A proline on one of the target's strands sat at the heart of this site, with arginines to one side and a largely nonpolar stretch to the other. The target was a ribonuclease P protein component from a Gemmatimonadota bacterium, and the binder was a helical minibinder of 69 residues. All structures and changes in binding here came from computation, not experiment.

Target: MSSGGPAGFRSARGARFPKQARVTKGPEIRAVLARGRRVRTESLDVFVLPTARPRPRLGFVVPKARHTVVERNRLKRRLKEIGRIRVLGALFDVCPSVDVLVRARPAAYRASWDELNAQFLGVVEGLCSQS

Starting binder: MTEEEIRESLRRKREIGERGTPAEAAKAFLEIAAIHEAIHDLFPKDDPRFQKYEDSFFSTLGLLVRRAR

This is the structural model for those sequences.
């Protein structure tokens, strides 16, 4: 029913965004950008790098793109929340042995929550569900 | 790895995804990442074979993950 806001999700399994589920170190981010499969949407570049780990990790890159630090940090928080609430669980179910890095395109600053959610989740659900 | 070794390794992993046990598939999908690394090491991204093998890789990975469930 809800439009996908972050409230209330914390009580669900995996609601926290644990440190082990994040890609934050520069060399790891560069590896995903260099060797990950890129899937491009209107607002996002989503990079997927297979790993030997049994659990997925998410990383986020949000360029300023002529916006303020406040605007950039807000967009980053929105993408992290979508990752925490929807995407990490979907990856556990569909394709758990990957590092996923989301890079915001300039259009992401103009996108609604629902648009970002649909694009991010849609890439992930399609990635390893093919037969 | 050579191109032939990549092809054969993907074939074997696909067979596990199609007819293996869940335990075999679970082991295989953790091992398959090395094949992805080999594809990147052998083929430049602008080589048509890069996309061919990367598509085959992700298809195989998905199959293994589903079998392992």
């Amino acid at each position: 029913m809800s439009s996908g806001g972050p409230a209330g999700f914390r009580s669900a399994r995996g609601a926290r965004f644990p440190k082990q589920a994040r890609v934050t170190k520069g060399p790891e981010i560069r590896a995903v950008l260099a060797r990950g499969r890129r899937v491009r949407t209107e607002s996002l570049d989503v990079f997927v790098l297979p790993t030997a780990r049994p659990r997925p990790r998410l990383g986020f890159v949000v360029p300023k793109a002529r916006h303020t630090v406040v605007e950039r940090n807000r967009l980053k928080r929105r993408l992290k929340e979508i990752g925490r609430i929807r995407v990490l669980g979907a990856l556990f179910d569909v394709c758990p042995s990957v590092d996923v890095l989301v890079r915001a395109r300039p259009a992401a600053y103009r996108a609604s929550w629902d648009e970002l959610n649909a694009q991010f989740l849609g890439v992930v659900e399609g990635l390893c569900s093919q037969s | 790895m050579t191109e032939e070794e990549i092809r054969e390794s993907l074939r074997r992993k696909r067979e596990i995804g199609e007819r293996g046990t869940p335990a075999e598939a679970a082991k295989a999908f953790l091992e398959i990442a090395a094949i992805h690394e080999a594809i990147h090491d052998l083929f430049p991204k602008d080589d048509p074979r890069f996309q061919k093998y990367e598509d085959s890789f992700f298809s195989t990975l998905g199959l293994l993950v589903r079998r392992a469930r």

That proline was P50, and the binder's second and third helices met over it. Acidic binder residues paired with the target's R35 and R37, while hydrophobic ones covered its P54, C95, P96 and C128. Every mutation below was in the binder, and each candidate was compared with the working design, meaning the best so far.

## Candidate 1: Q51N+E54Q

In helix 3, Q51 grazed target R37, while E54 lay against that arginine and formed a salt bridge with it. The pair of mutations was predicted to diminish binding sharply and was dropped. No reliable binding mode emerged. Removing the charge opposite R37 was a plausible cause, though Q51N could have contributed.

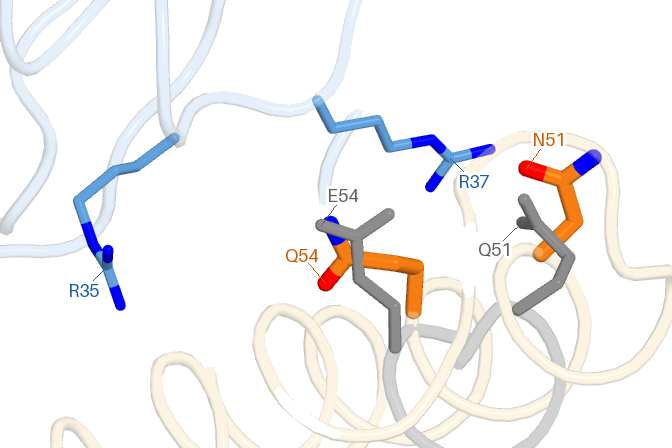
Q51N and E54Q near target R35 and R37, with old side chains in gray, new ones in orange and target residues in blue. Dashes in these pictures mark polar contacts in a single prediction; the description keeps to bonds found in a majority of the models.

## Candidate 2: E54D

This mutation shortened the same R37 partner but preserved its charge. The predicted effect was negative, so the starting design stayed. D54 still made the salt bridge but no longer packed against the arginine, suggesting that glutamate's extra methylene had supplied useful contact.

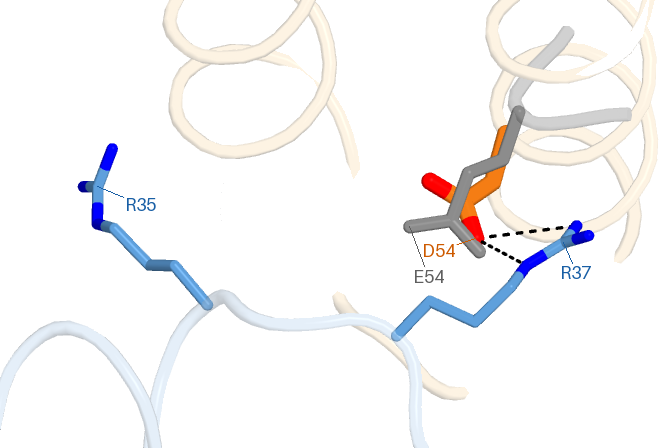
E54D beside target R35 and R37.

## Candidate 3: F29T+E54D+S59K

E54D returned opposite R37, joined by mutations at F29, which rested on target P96 and S97 from helix 2, and S59, which had no stable contact in helix 3. Together they were predicted to boost binding, and this became the working design.

T29 only brushed target T51 and S97, D54 kept the salt bridge, and K59 just reached target S131. Since E54D alone had been unfavorable, the benefit probably involved one or both of the others, but these light contacts did not explain it.

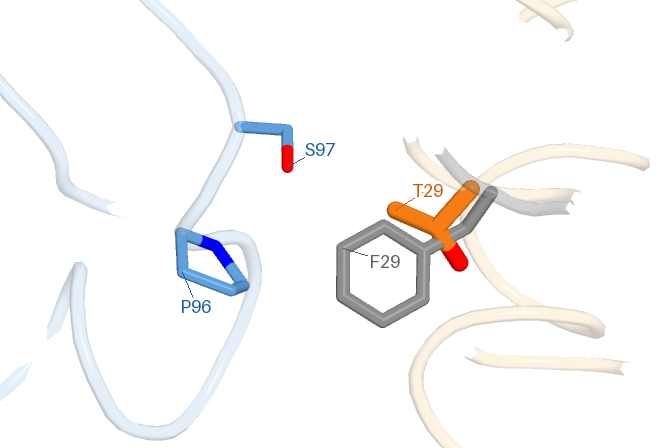
F29T near target P96 and S97.

## Candidate 4: T29L+A33V+H40Y

Along helix 2, T29 skimmed target T51 and S97, A33 sat against target P50 and T51, and H40 lay on target R35 and hydrogen-bonded to its backbone. Mutating all three gave a large predicted loss, and none was kept. The complex could not be modelled confidently. Each side chain had grown, so crowding was a reasonable guess.

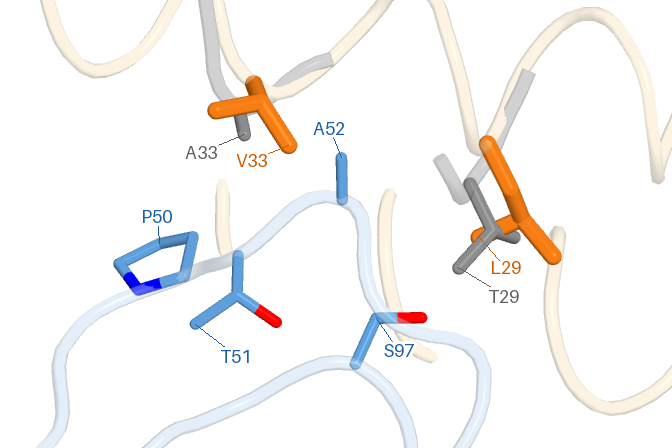
T29L and A33V near target P50, T51, A52 and S97.

## Candidate 5: K45R+F58M

K45, in a binder loop, hydrogen-bonded to the backbone of target A34, and F58 in helix 3 covered target R37 and P50. This combination was predicted to destabilize the complex severely and was discarded. No dependable pose remained to inspect. Flexible methionine may have been a poor substitute for a flat ring, but K45R was not ruled out.

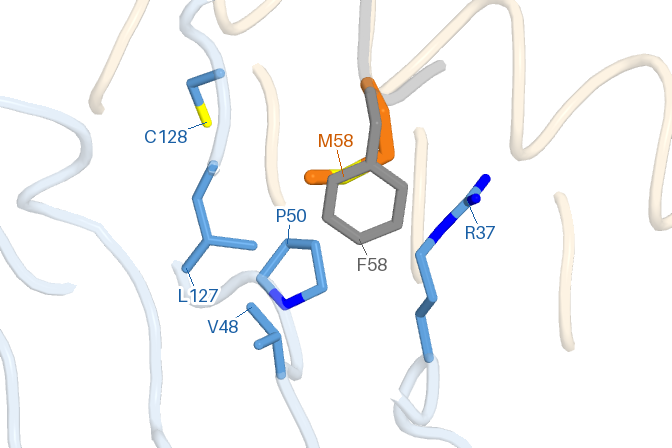
F58M among target R37, V48, P50, L127 and C128.

## Candidate 6: Q51K

Q51 made only glancing contact with target R37. Lysine left predicted binding about the same and was not adopted. It found no steady partner, which suggested that the glutamine's contact mattered little.

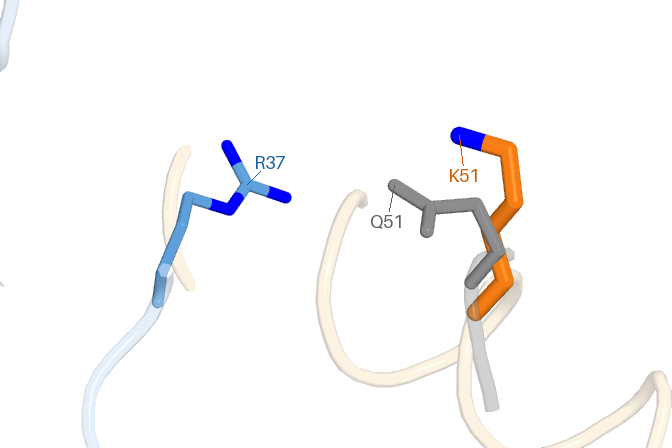
Q51K near target R37.

## Candidate 7: L30R+K59E+L61F

L30 in helix 2 packed against target R53 and P54. In helix 3, K59 brushed target S131 and L61 covered target C95 and C128. The predicted effect was strongly negative, leaving the working design unchanged.

R30 contacted target A52 and P54, E59 had no steady partner, and F61 shifted to target P50, C95 and V98. Meanwhile, the binder's A33 and H36 lost P50, and its V65 lost P96. The bulkier F61 may have pried the helices off the surface, although either charge change could also have hurt.

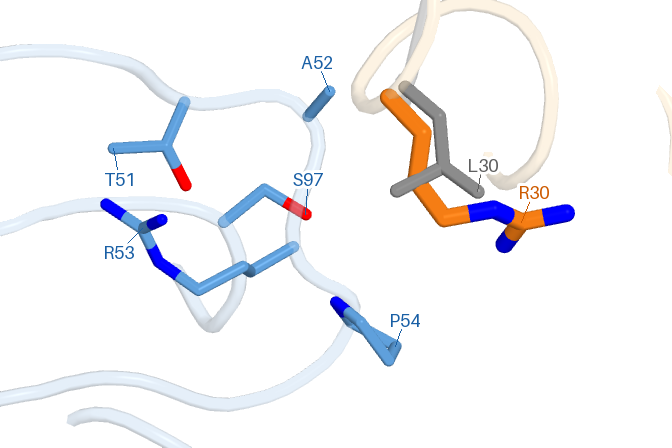
L30R near target T51, A52, R53, P54 and S97.

## Candidate 8: T29S+E37D+L61T

The binder's T29 and E37 lightly touched the target, at T51 and S97 and at R35 respectively, while L61 lay on target C95 and C128. Shortening all three was predicted to diminish binding greatly, and the set was rejected. No trustworthy pose resulted. Small, polar threonine may have left the cysteines poorly covered, though it was never tried alone.

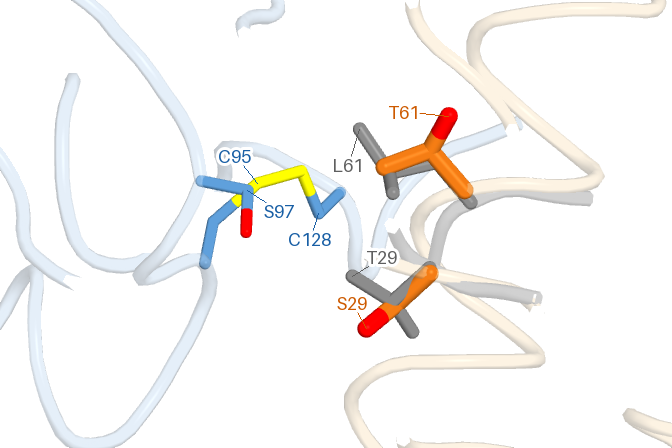
T29S and L61T near target C95, S97 and C128.

## Candidate 9: F57L

F57 in helix 3 pressed its ring against target P50. Leucine was predicted to stabilize the complex and entered the working design. L57 hardly touched the proline, but the binder's F58 picked up target V48, and K59 settled against target S131. The smaller side chain apparently let the helix seat better.

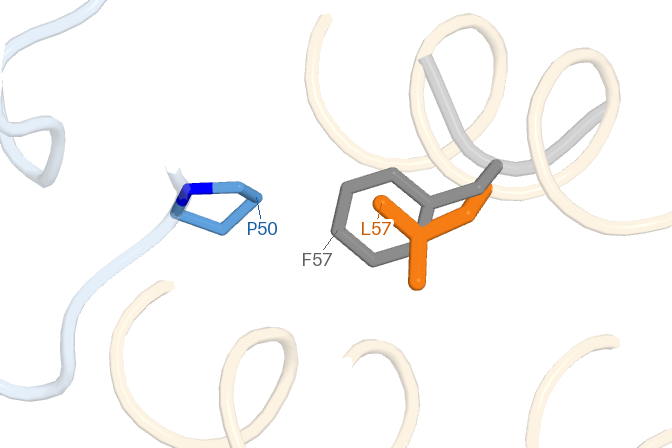
F57L beside target P50.

## Candidate 10: H36N+F58W

H36 in helix 2 contacted target R35 and P50, while F58 spanned target R37, V48 and P50. The result was a predicted gain, and both mutations were carried forward.

N36 stayed on P50 and hydrogen-bonded to the backbone of R35, and W58 covered the same residues as phenylalanine had. The binder's E37 gained packing and a salt bridge with R35, and L30 reached target A52, although A33 lost P50. The new polar bonds, the broader ring or both could have been responsible.

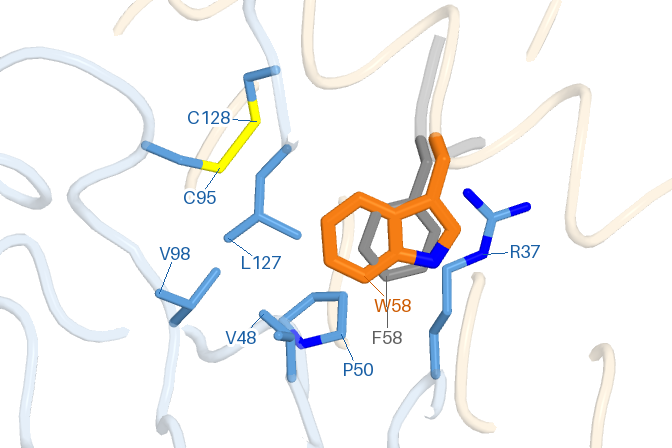
F58W among target R37, V48, P50, C95, V98, L127 and C128.

## Candidate 11: L30I

L30 now lay along the target loop at A52, R53 and P54. The predicted effect of isoleucine was neutral, so leucine stayed. I30 retained only A52, implying that full coverage of this loop was dispensable.

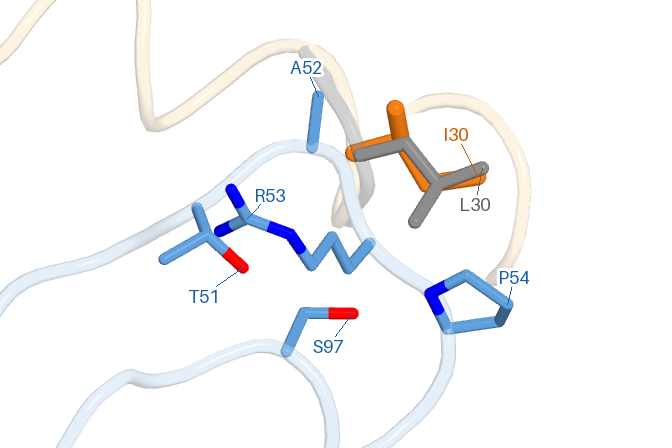
L30I near target T51, A52, R53, P54 and S97.

## Candidate 12: Q51Y

Q51, still at the fringe of target R37, was exchanged for an aromatic residue. There was no clear predicted gain or loss, and glutamine was retained. Like lysine, tyrosine made no lasting contact, as would suit a peripheral position. Elsewhere, the binder's R69 gained a hydrogen bond to the backbone of target V94, without evident benefit.

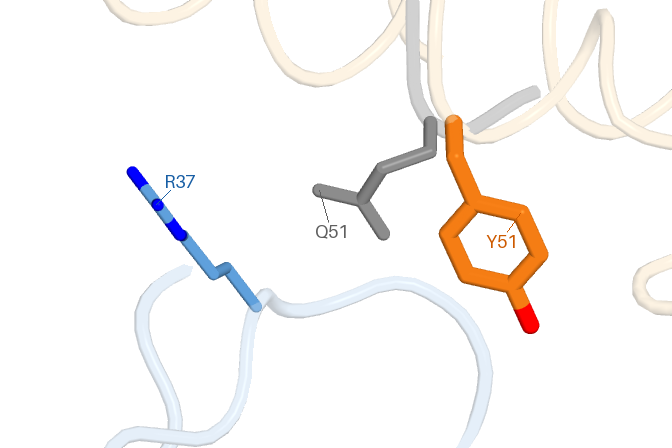
Q51Y near target R37.

## Candidate 13: D41N

D41 in helix 2 formed a salt bridge with target R35. Neutralizing it left predicted binding essentially level, and the working design stood. N41 hydrogen-bonded to R35 instead, and the binder's R69 again reached the backbone of target V94. With E37 also serving R35, this charge may have been redundant.

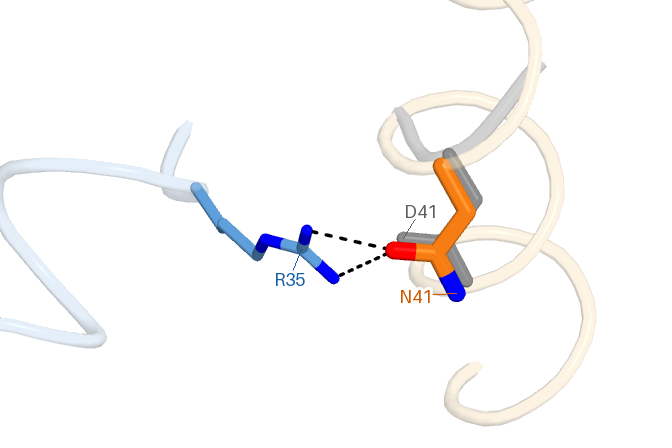
D41N beside target R35.

## Candidate 14: R7E

R7 sat in helix 1 with no steady target contact. Reversing its charge was predicted to make little difference and was not kept. E7 also stayed clear of the target, probably too distant to matter.

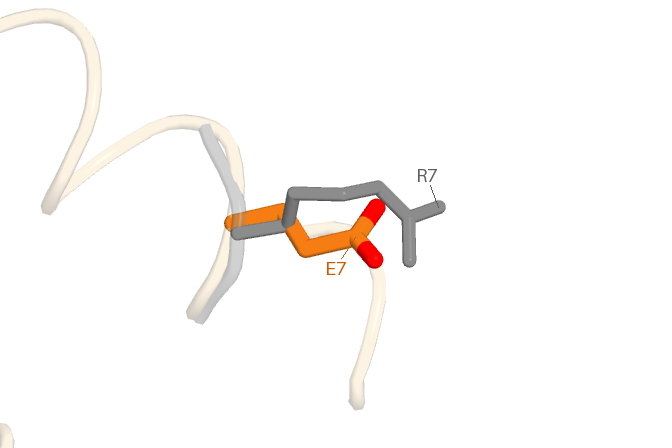
R7E, with no target residue close enough to be drawn.

## Candidate 15: T29V+I35V+L63E

T29 brushed target T51 and S97, the binder's I35 had no stable target contact, and L63 in helix 3 grazed target S131. Predicted binding barely moved, so none was adopted. V29 touched the same residues as threonine, V35 and E63 had no steady partners, and L30 lost target P54. Only marginal contacts seemed to be involved.

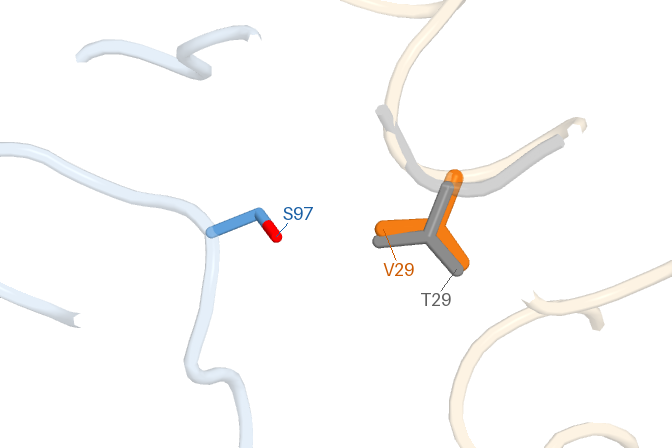
T29V near target S97.

## Candidate 16: E37S+H40N

Both binder residues packed on target R35. E37 added a salt bridge and a hydrogen bond through its own backbone, while H40 bonded to the arginine's backbone. The predicted effect was negligible, and the working design remained.

S37 kept only the backbone bond, N40 kept only packing, and N36 lost its hydrogen bond to R35. The contacts did not explain this tolerance, though D41 remained available to pair with the arginine.

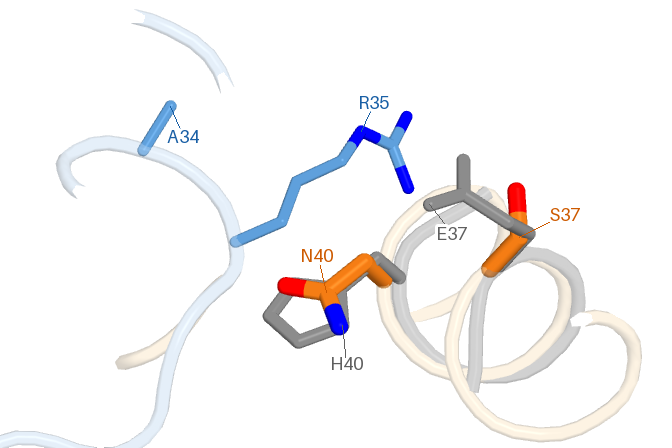
E37S and H40N near target A34 and R35.

## What the predictions favored

The best design was candidate 10, which carried F29T+H36N+E54D+F57L+F58W+S59K. It showed a large predicted gain over the start and a confidently modelled interface.

Final binder: MTEEEIRESLRRKREIGERGTPAEAAKATLEIAAINEAIHDLFPKDDPRFQKYDDSLWKTLGLLVRRAR

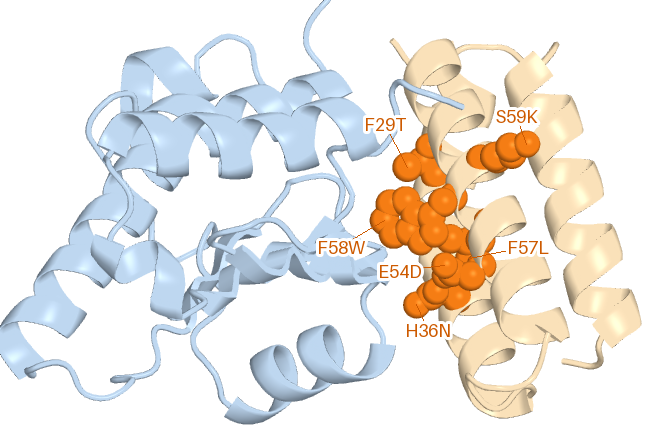
The final complex, with the target in pale blue, the binder in pale orange and side chains that differ from the start as orange spheres.

The predictions favored an aromatic side chain at binder position 58, across target R37, V48 and P50, with leucine rather than phenylalanine beside it at 57. The best design also had a small alanine at 33, a compact amide at 36, and aliphatic L61 and V65 over the target's C95, P96 and C128.

Around that core, it placed acids at 54 and 55 against target R37, and at 37 and 41 against target R35, where either charge could be lost with little predicted cost. H40, K45, R66 and R69 hydrogen-bonded to the target backbone, though their individual worth was untested. Binder positions 7 and 51 looked permissive.

The mutations to be wary of were those that neutralized 54, removed the ring at 58, resized 61 or added bulk at 33 and 40. Each appeared only alongside other mutations, so these warnings remained inferences.